Client: The target is a nuclease-associated modular DNA-binding 1 domain-containing protein from unclassified Caudoviricetes: MTRRPVPIVATSIQTGEVFNYPSRAAAAESGGFCAATITLCIRGIVPSHAGFKFHATAKLDPPRRPKLAAKVKELRATGLSYAKTAKALGISESTAYYHARNRA

My starting design is an 84-residue minibinder: SRSRLTRAIVAEFQPKFREFYRRRVSAQAIARMLVRRARSVARENGMSPDEARELEQRAQGAFTIAWMKFLPKARREERARLSS

Here is the predicted structure of the unmutated complex.
Amino acid sequence: MTRRPVPIVATSIQTGEVFNYPSRAAAAESGGFCAATITLCIRGIVPSHAGFKFHATAKLDPPRRPKLAAKVKELRATGLSYAKTAKALGISESTAYYHARNRA
Amino acid sequence: SRSRLTRAIVAEFQPKFREFYRRRVSAQAIARMLVRRARSVARENGMSPDEARELEQRAQGAFTIAWMKFLPKARREERARLSS
């Protein structure tokens, strides 16, 4: 059983051209995007990816807690503050700080 | 000059698009090759880490637009050839 895919819209910043995809996976496959980074764009954590802005036509599922340490470290590596990292993952700043210090 | 470098990187890949399509190379695989090339170009030009990241993103965006415009044409040409 698979989750219902969330359709997404990719808009070129330079040209305004619009591409519709039935899922983030389809966008990655057809457009060469990184699906994880598309998620960050949709959640407002990163402003753009590969010269595109991304919008979802339905609400994404909340971030999963498994592998939080890995996700915290990934977001910190992109330059996000602990506050923004915590917001992106739906956790407290204290929890984000805890996971940044632990090995994943 | 970054616009010129972006165009040059994508122009290097565009002649190979039909070969990539014929061999069923994924857009992600092409994008990875293009990003590696953009990193090399950034190093050759003495770019900072932030400047290199910007070049990669611009080149990848320009590639995606060119690839997405190419795919419908390639699919039509393939259908025509198979309708012998």

Where do they meet?

Consultant: The target site includes a helical stretch from Ala28 to Gly31, loop residues Gly32 to Cys34 and His49 to Gly51, and strand residues Glu17, Phe19, Tyr21 and Phe52. The binder approaches with its second and third helices. Nothing here is measured; every structure and every effect on binding is a model's prediction.

Client: Is the effect of mutating binder Leu71 to Asn positive, negative or null?

Consultant: Null, as predicted, so the parent sequence stays. Leu71, on the third helix, only grazes target Ser30, and Asn makes no lasting contact. Contacts shift elsewhere, but this position seems to contribute little.

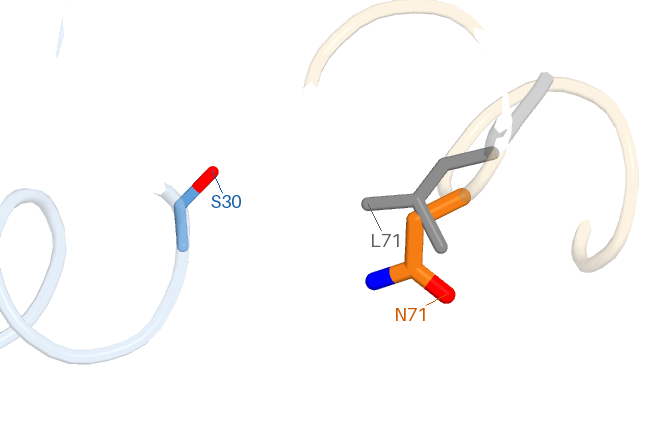
Leu71 to Asn near target Ser30, with the old side chain gray, the new one orange and target residues blue. Each close-up shows one of several predicted models, with close polar atoms joined by dashes; the text goes by what most predictions agree on, which may be fewer bonds.

Client: What verdict would you give Ala27 to Phe, on the binder's second helix?

Consultant: Unfavourable; predicted binding goes down. Ala27 rests against target Ser30 and Gly31, whereas the Phe design has no reliable placement. There is probably too little room for a ring.

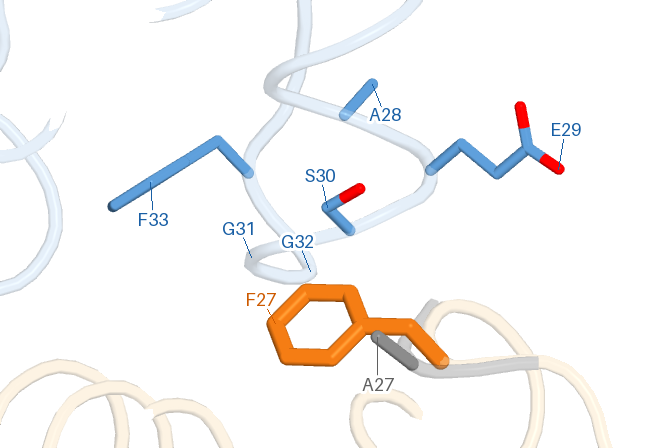
Ala27 to Phe, laid onto the parent's pose, beside target Ala28 through Phe33.

Client: Would Gln57 to Asp, on the third helix, be worth keeping?

Consultant: Yes, modelled binding improves greatly, and this becomes the parent sequence. Both residues merely brush target Ala50 and Gly51. Binder Ile65 moves from target Phe52 to Glu17, and binder Ala27 loosens its packing, but these contacts don't explain so large a gain.

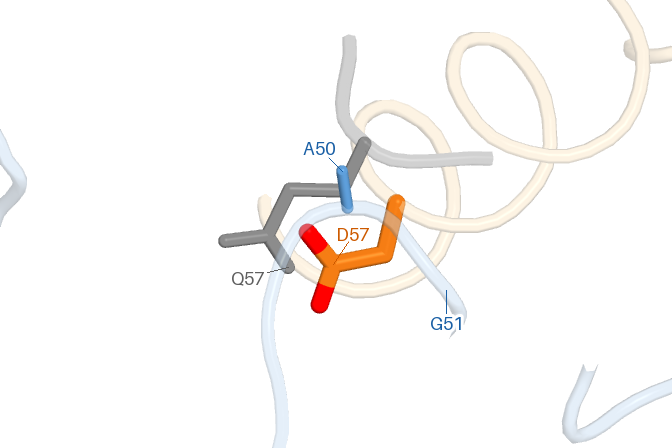
Gln57 to Asp beside target Ala50 and Gly51.

Client: Does Met68 to Gln retain, exceed or fall short of the parent's binding?

Consultant: It is predicted to retain it, and Met stays. On the third helix, Met68 lies against target Phe19, Tyr21 and Ser30. Gln, similarly long and flexible, keeps those contacts and hydrogen-bonds to Tyr21, which may offset putting a polar group against aromatic rings.

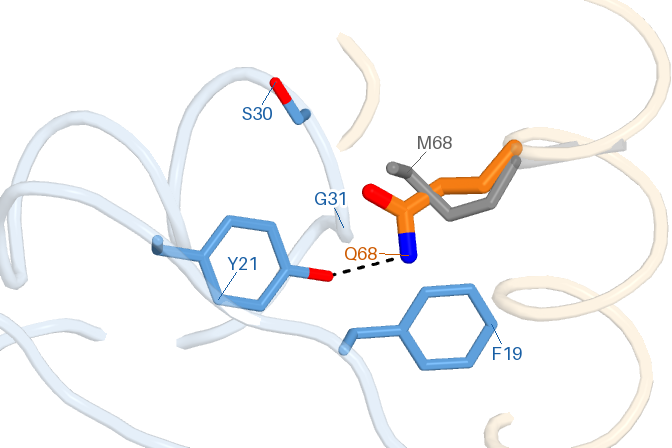
Met68 to Gln among target Phe19, Tyr21, Ser30 and Gly31.

Client: Would you expect Gln28 to Asn, on the second helix, to loosen the binder's hold?

Consultant: Yes, the modelled hold loosens. Gln28 touches target Ala28 and Gly32, while the shorter Asn reaches only Ala28. Losing Gly32 may be the cost in this parent, even though binder Ala27 gains contacts with target Glu29 through Gly31.

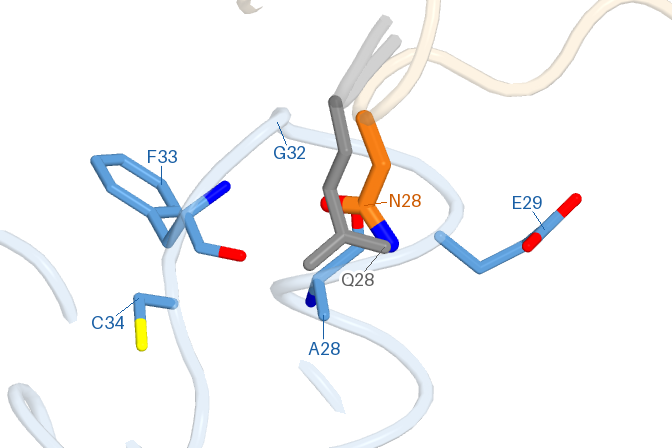
Gln28 to Asn near target Ala28, Glu29, Gly32, Phe33 and Cys34.

Client: Is Thr64 to Glu, on the third helix, positive, negative or null?

Consultant: Strongly negative in the prediction. Thr64 nestles against target Gly31, Phe33 and Phe52 and hydrogen-bonds to the Gly31 backbone. With Glu, no dependable pose emerges. A longer, charged side chain probably suits this snug, largely nonpolar spot poorly.

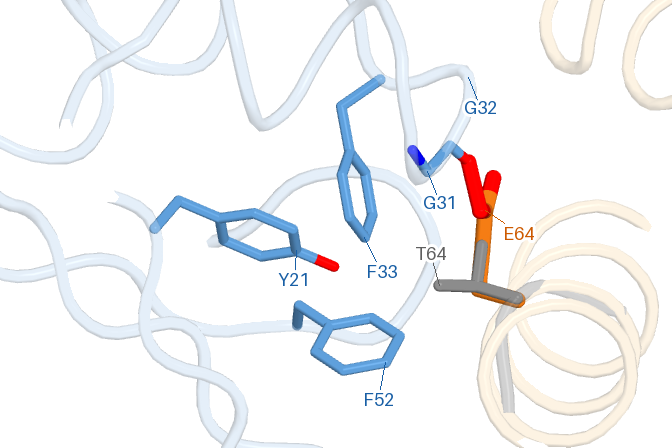
Thr64 to Glu among target Tyr21, Gly31, Gly32, Phe33 and Phe52.

Client: What is your verdict on Ala27 to Val?

Consultant: Very unfavourable; computed binding drops sharply. In this parent, Ala27 skims target Glu29 through Gly32, and the Val design cannot be placed with confidence. Together with Phe, this suggests the position needs to stay small, though Val's weaker preference for helices could also matter.

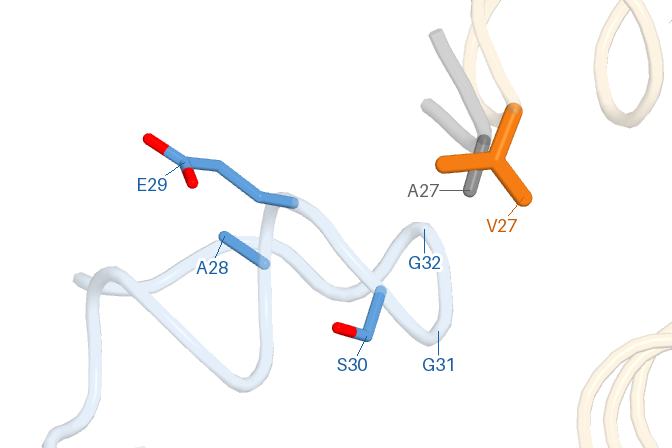
Ala27 to Val beside target Ala28 through Gly32.

Client: If I adopted Met68 to Phe, would it be worth keeping?

Consultant: No, predicted binding declines steeply. Met's fit against target Phe19, Tyr21 and Ser30 gives way to an uncertain pose. Aromatic neighbours can welcome another ring, but this spot seems to need a chain that bends, as Met and Gln do.

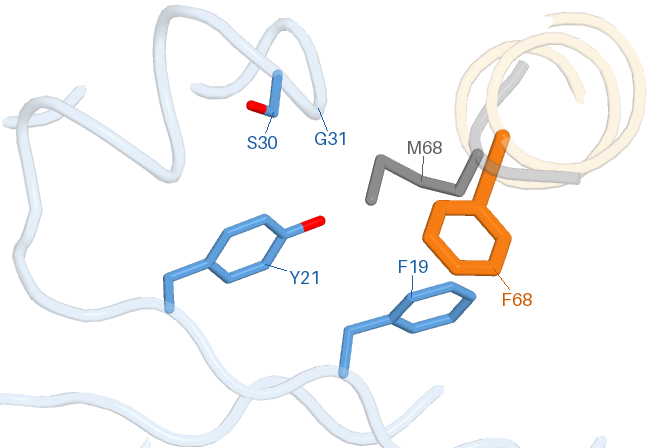
Met68 to Phe among target Phe19, Tyr21, Ser30 and Gly31.

Client: How does Leu71 to Lys compare with the parent sequence?

Consultant: It falls short in the model. Lys replaces Leu's glancing touch on target Ser30 with a hydrogen bond to that residue's backbone, so the contacts don't account for the decline. An extra hydrogen bond is no guarantee of a better design.

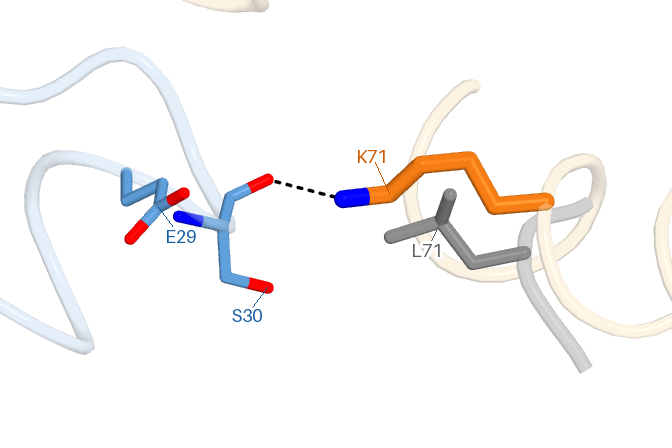
Leu71 to Lys near target Glu29 and Ser30.

Client: Would Gly61 to Pro, on the third helix, loosen the hold?

Consultant: Yes, it is expected to. Gly61 makes a backbone hydrogen bond with target Ala50. Pro, which has no amide hydrogen, loses that bond and leans on target Gly51. Binder Gln60, Thr64 and Ile65 also lose contacts while Met68 gains some, so Pro may distort the helix or shift its seating.

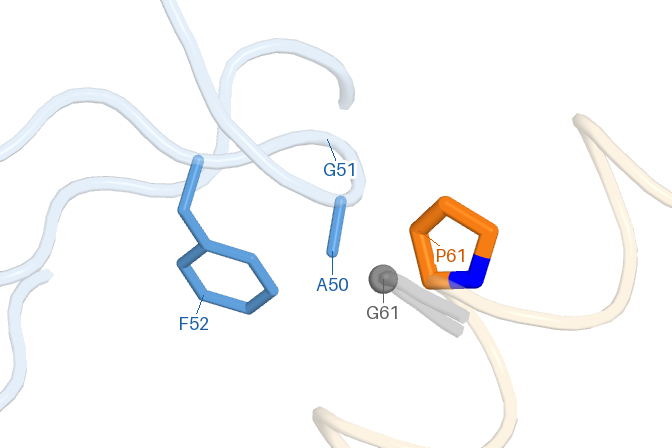
Gly61 to Pro beside target Ala50, Gly51 and Phe52.

Client: Is the effect of Thr64 to Val positive, negative or null?

Consultant: Positive, by prediction, and this is the new parent sequence. Val has Thr's shape with a methyl replacing the hydroxyl. It gives up the hydrogen bond to target Gly31 but keeps the packing and adds Gly32, suggesting that a nonpolar fit matters more here.

Nearby, binder Ala27 settles against target Glu29 through Gly31. Binder Gln28 leaves target Gly32, Gly61 loses its bond to target Ala50, and Ile65 leaves target Glu17.

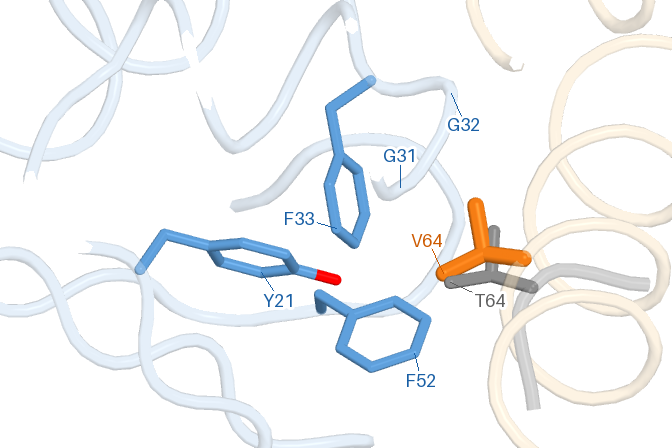
Thr64 to Val among target Tyr21, Gly31, Gly32, Phe33 and Phe52.

Client: What verdict would you give its neighbour, Ile65 to Leu?

Consultant: Neutral; predicted binding is flat, and Ile stays. Both side chains rest on target Phe19 and Phe52, which seem to accept either branching pattern in a hydrophobic residue of this size.

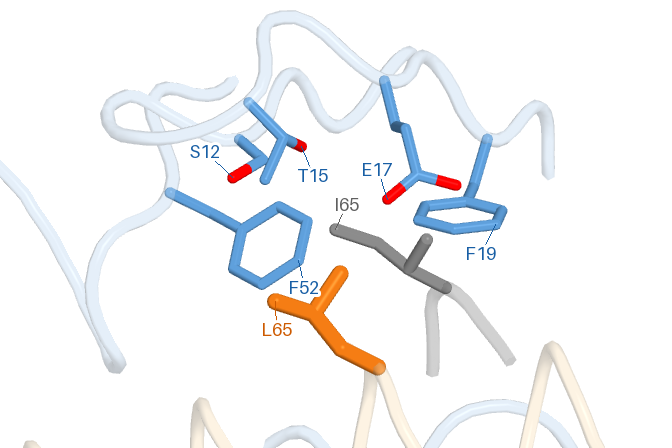
Ile65 to Leu near target Ser12, Thr15, Glu17, Phe19 and Phe52.

Client: Would Leu71 to Phe be worth adopting?

Consultant: Not especially; modelled binding barely changes. Leu just reaches target Ser30, and the ring finds no consistent partner. Added hydrophobic bulk apparently has nothing to bury against at this edge.

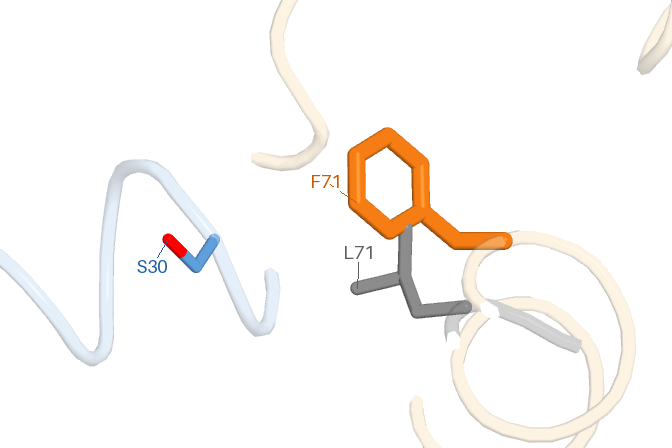
Leu71 to Phe near target Ser30.

Client: With Val64 in place, does Gln28 to Asn retain, exceed or fall short of the parent's binding?

Consultant: It exceeds it in the prediction and becomes the parent sequence. Gln and Asn both rest on target Ala28 and share a backbone hydrogen bond with it, so the contacts don't explain the gain. The earlier penalty may be absent because Gln28 has already left target Gly32. The same mutation can fare differently once another position changes.

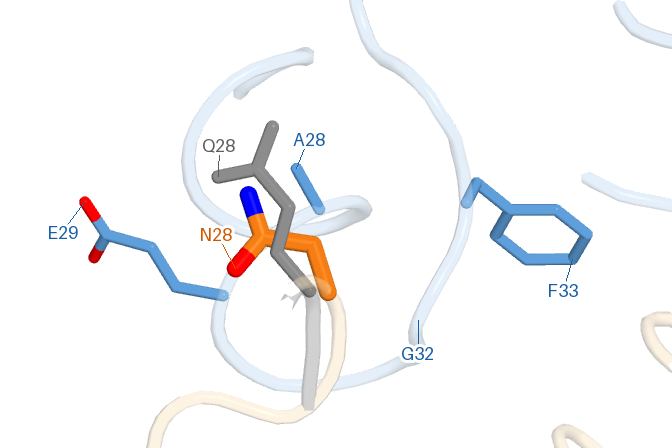
Gln28 to Asn, with the old binder laid onto the new pose, near target Ala28, Glu29, Gly32 and Phe33.

Client: Would you expect Asp57 to Glu to loosen the hold?

Consultant: No, the computed hold is about the same, and Asp stays. By now Asp57 rests on target Ala50 and hydrogen-bonds to the backbone of Ala50 and Gly51. Glu loses the Gly51 bond but keeps the rest, so either acid appears to serve this loop.

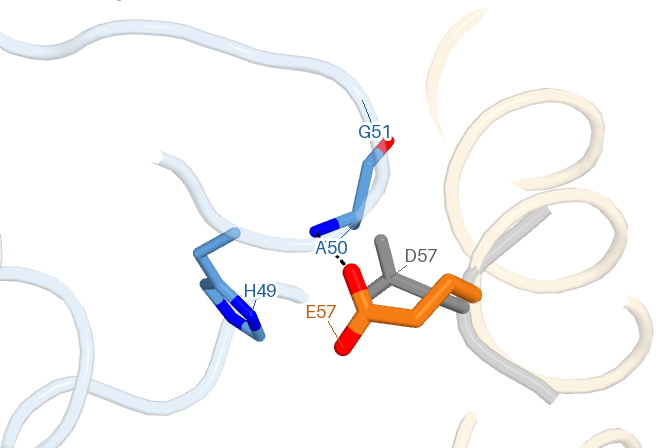
Asp57 to Glu beside target His49, Ala50 and Gly51.

Client: Is Gln60 to His, on the third helix, positive, negative or null?

Consultant: The predicted effect is null, so Gln stays. Both hydrogen-bond to the target Gly32 backbone and lie against Ala50, so His seems able to fill the same polar role. Packing on Gly32 passes from binder Val64 to Asn28.

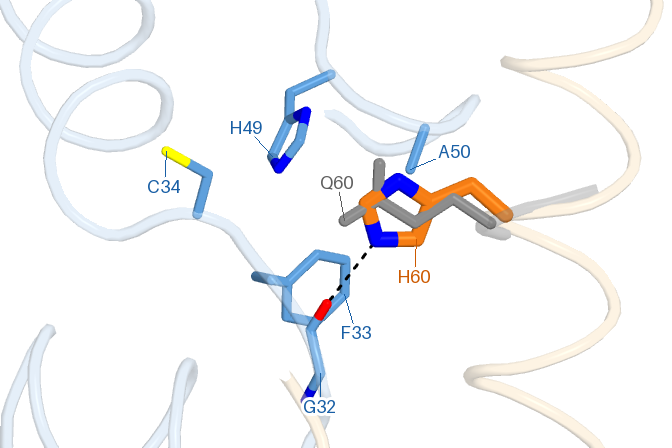
Gln60 to His near target Gly32, Phe33, Cys34, His49 and Ala50.

Client: Which design is best overall?

Consultant: The one carrying Gln28 to Asn, Gln57 to Asp and Thr64 to Val. It has a confidently modelled interface and is predicted to bind far better than the start. Its sequence is: SRSRLTRAIVAEFQPKFREFYRRRVSANAIARMLVRRARSVARENGMSPDEARELEDRAQGAFVIAWMKFLPKARREERARLSS

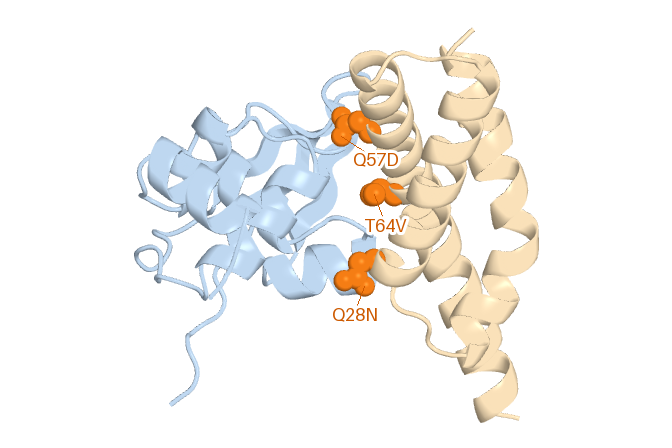
The final complex, with the target pale blue, the binder pale orange and side chains that differ from the start as orange spheres.

Client: What does this target want from a binder?

Consultant: The predictions favour a close nonpolar fit bordered by hydrogen bonds to the target's backbone. Binder position 64 suits a compact hydrophobic residue, Val, against target Gly31, Gly32 and Phe33. Position 65 takes Ile or Leu against target Phe19 and Phe52, and 68 takes flexible Met or Gln against target Phe19 and Tyr21.

Around that core, they favour Asp or Glu at binder 57 for the target's Ala50 loop, and Gln or His at 60 for target Gly32. Binder Trp67 also bonds to the target Ser30 backbone, though its importance is untested. On the second helix, they favour small Ala at 27, and Asn at 28 only once Val64 is present.

They argue against larger residues at binder 27, Pro at 61, Glu at 64, Phe at 68 and Lys at 71, an edge position where none of these mutations brings a predicted gain.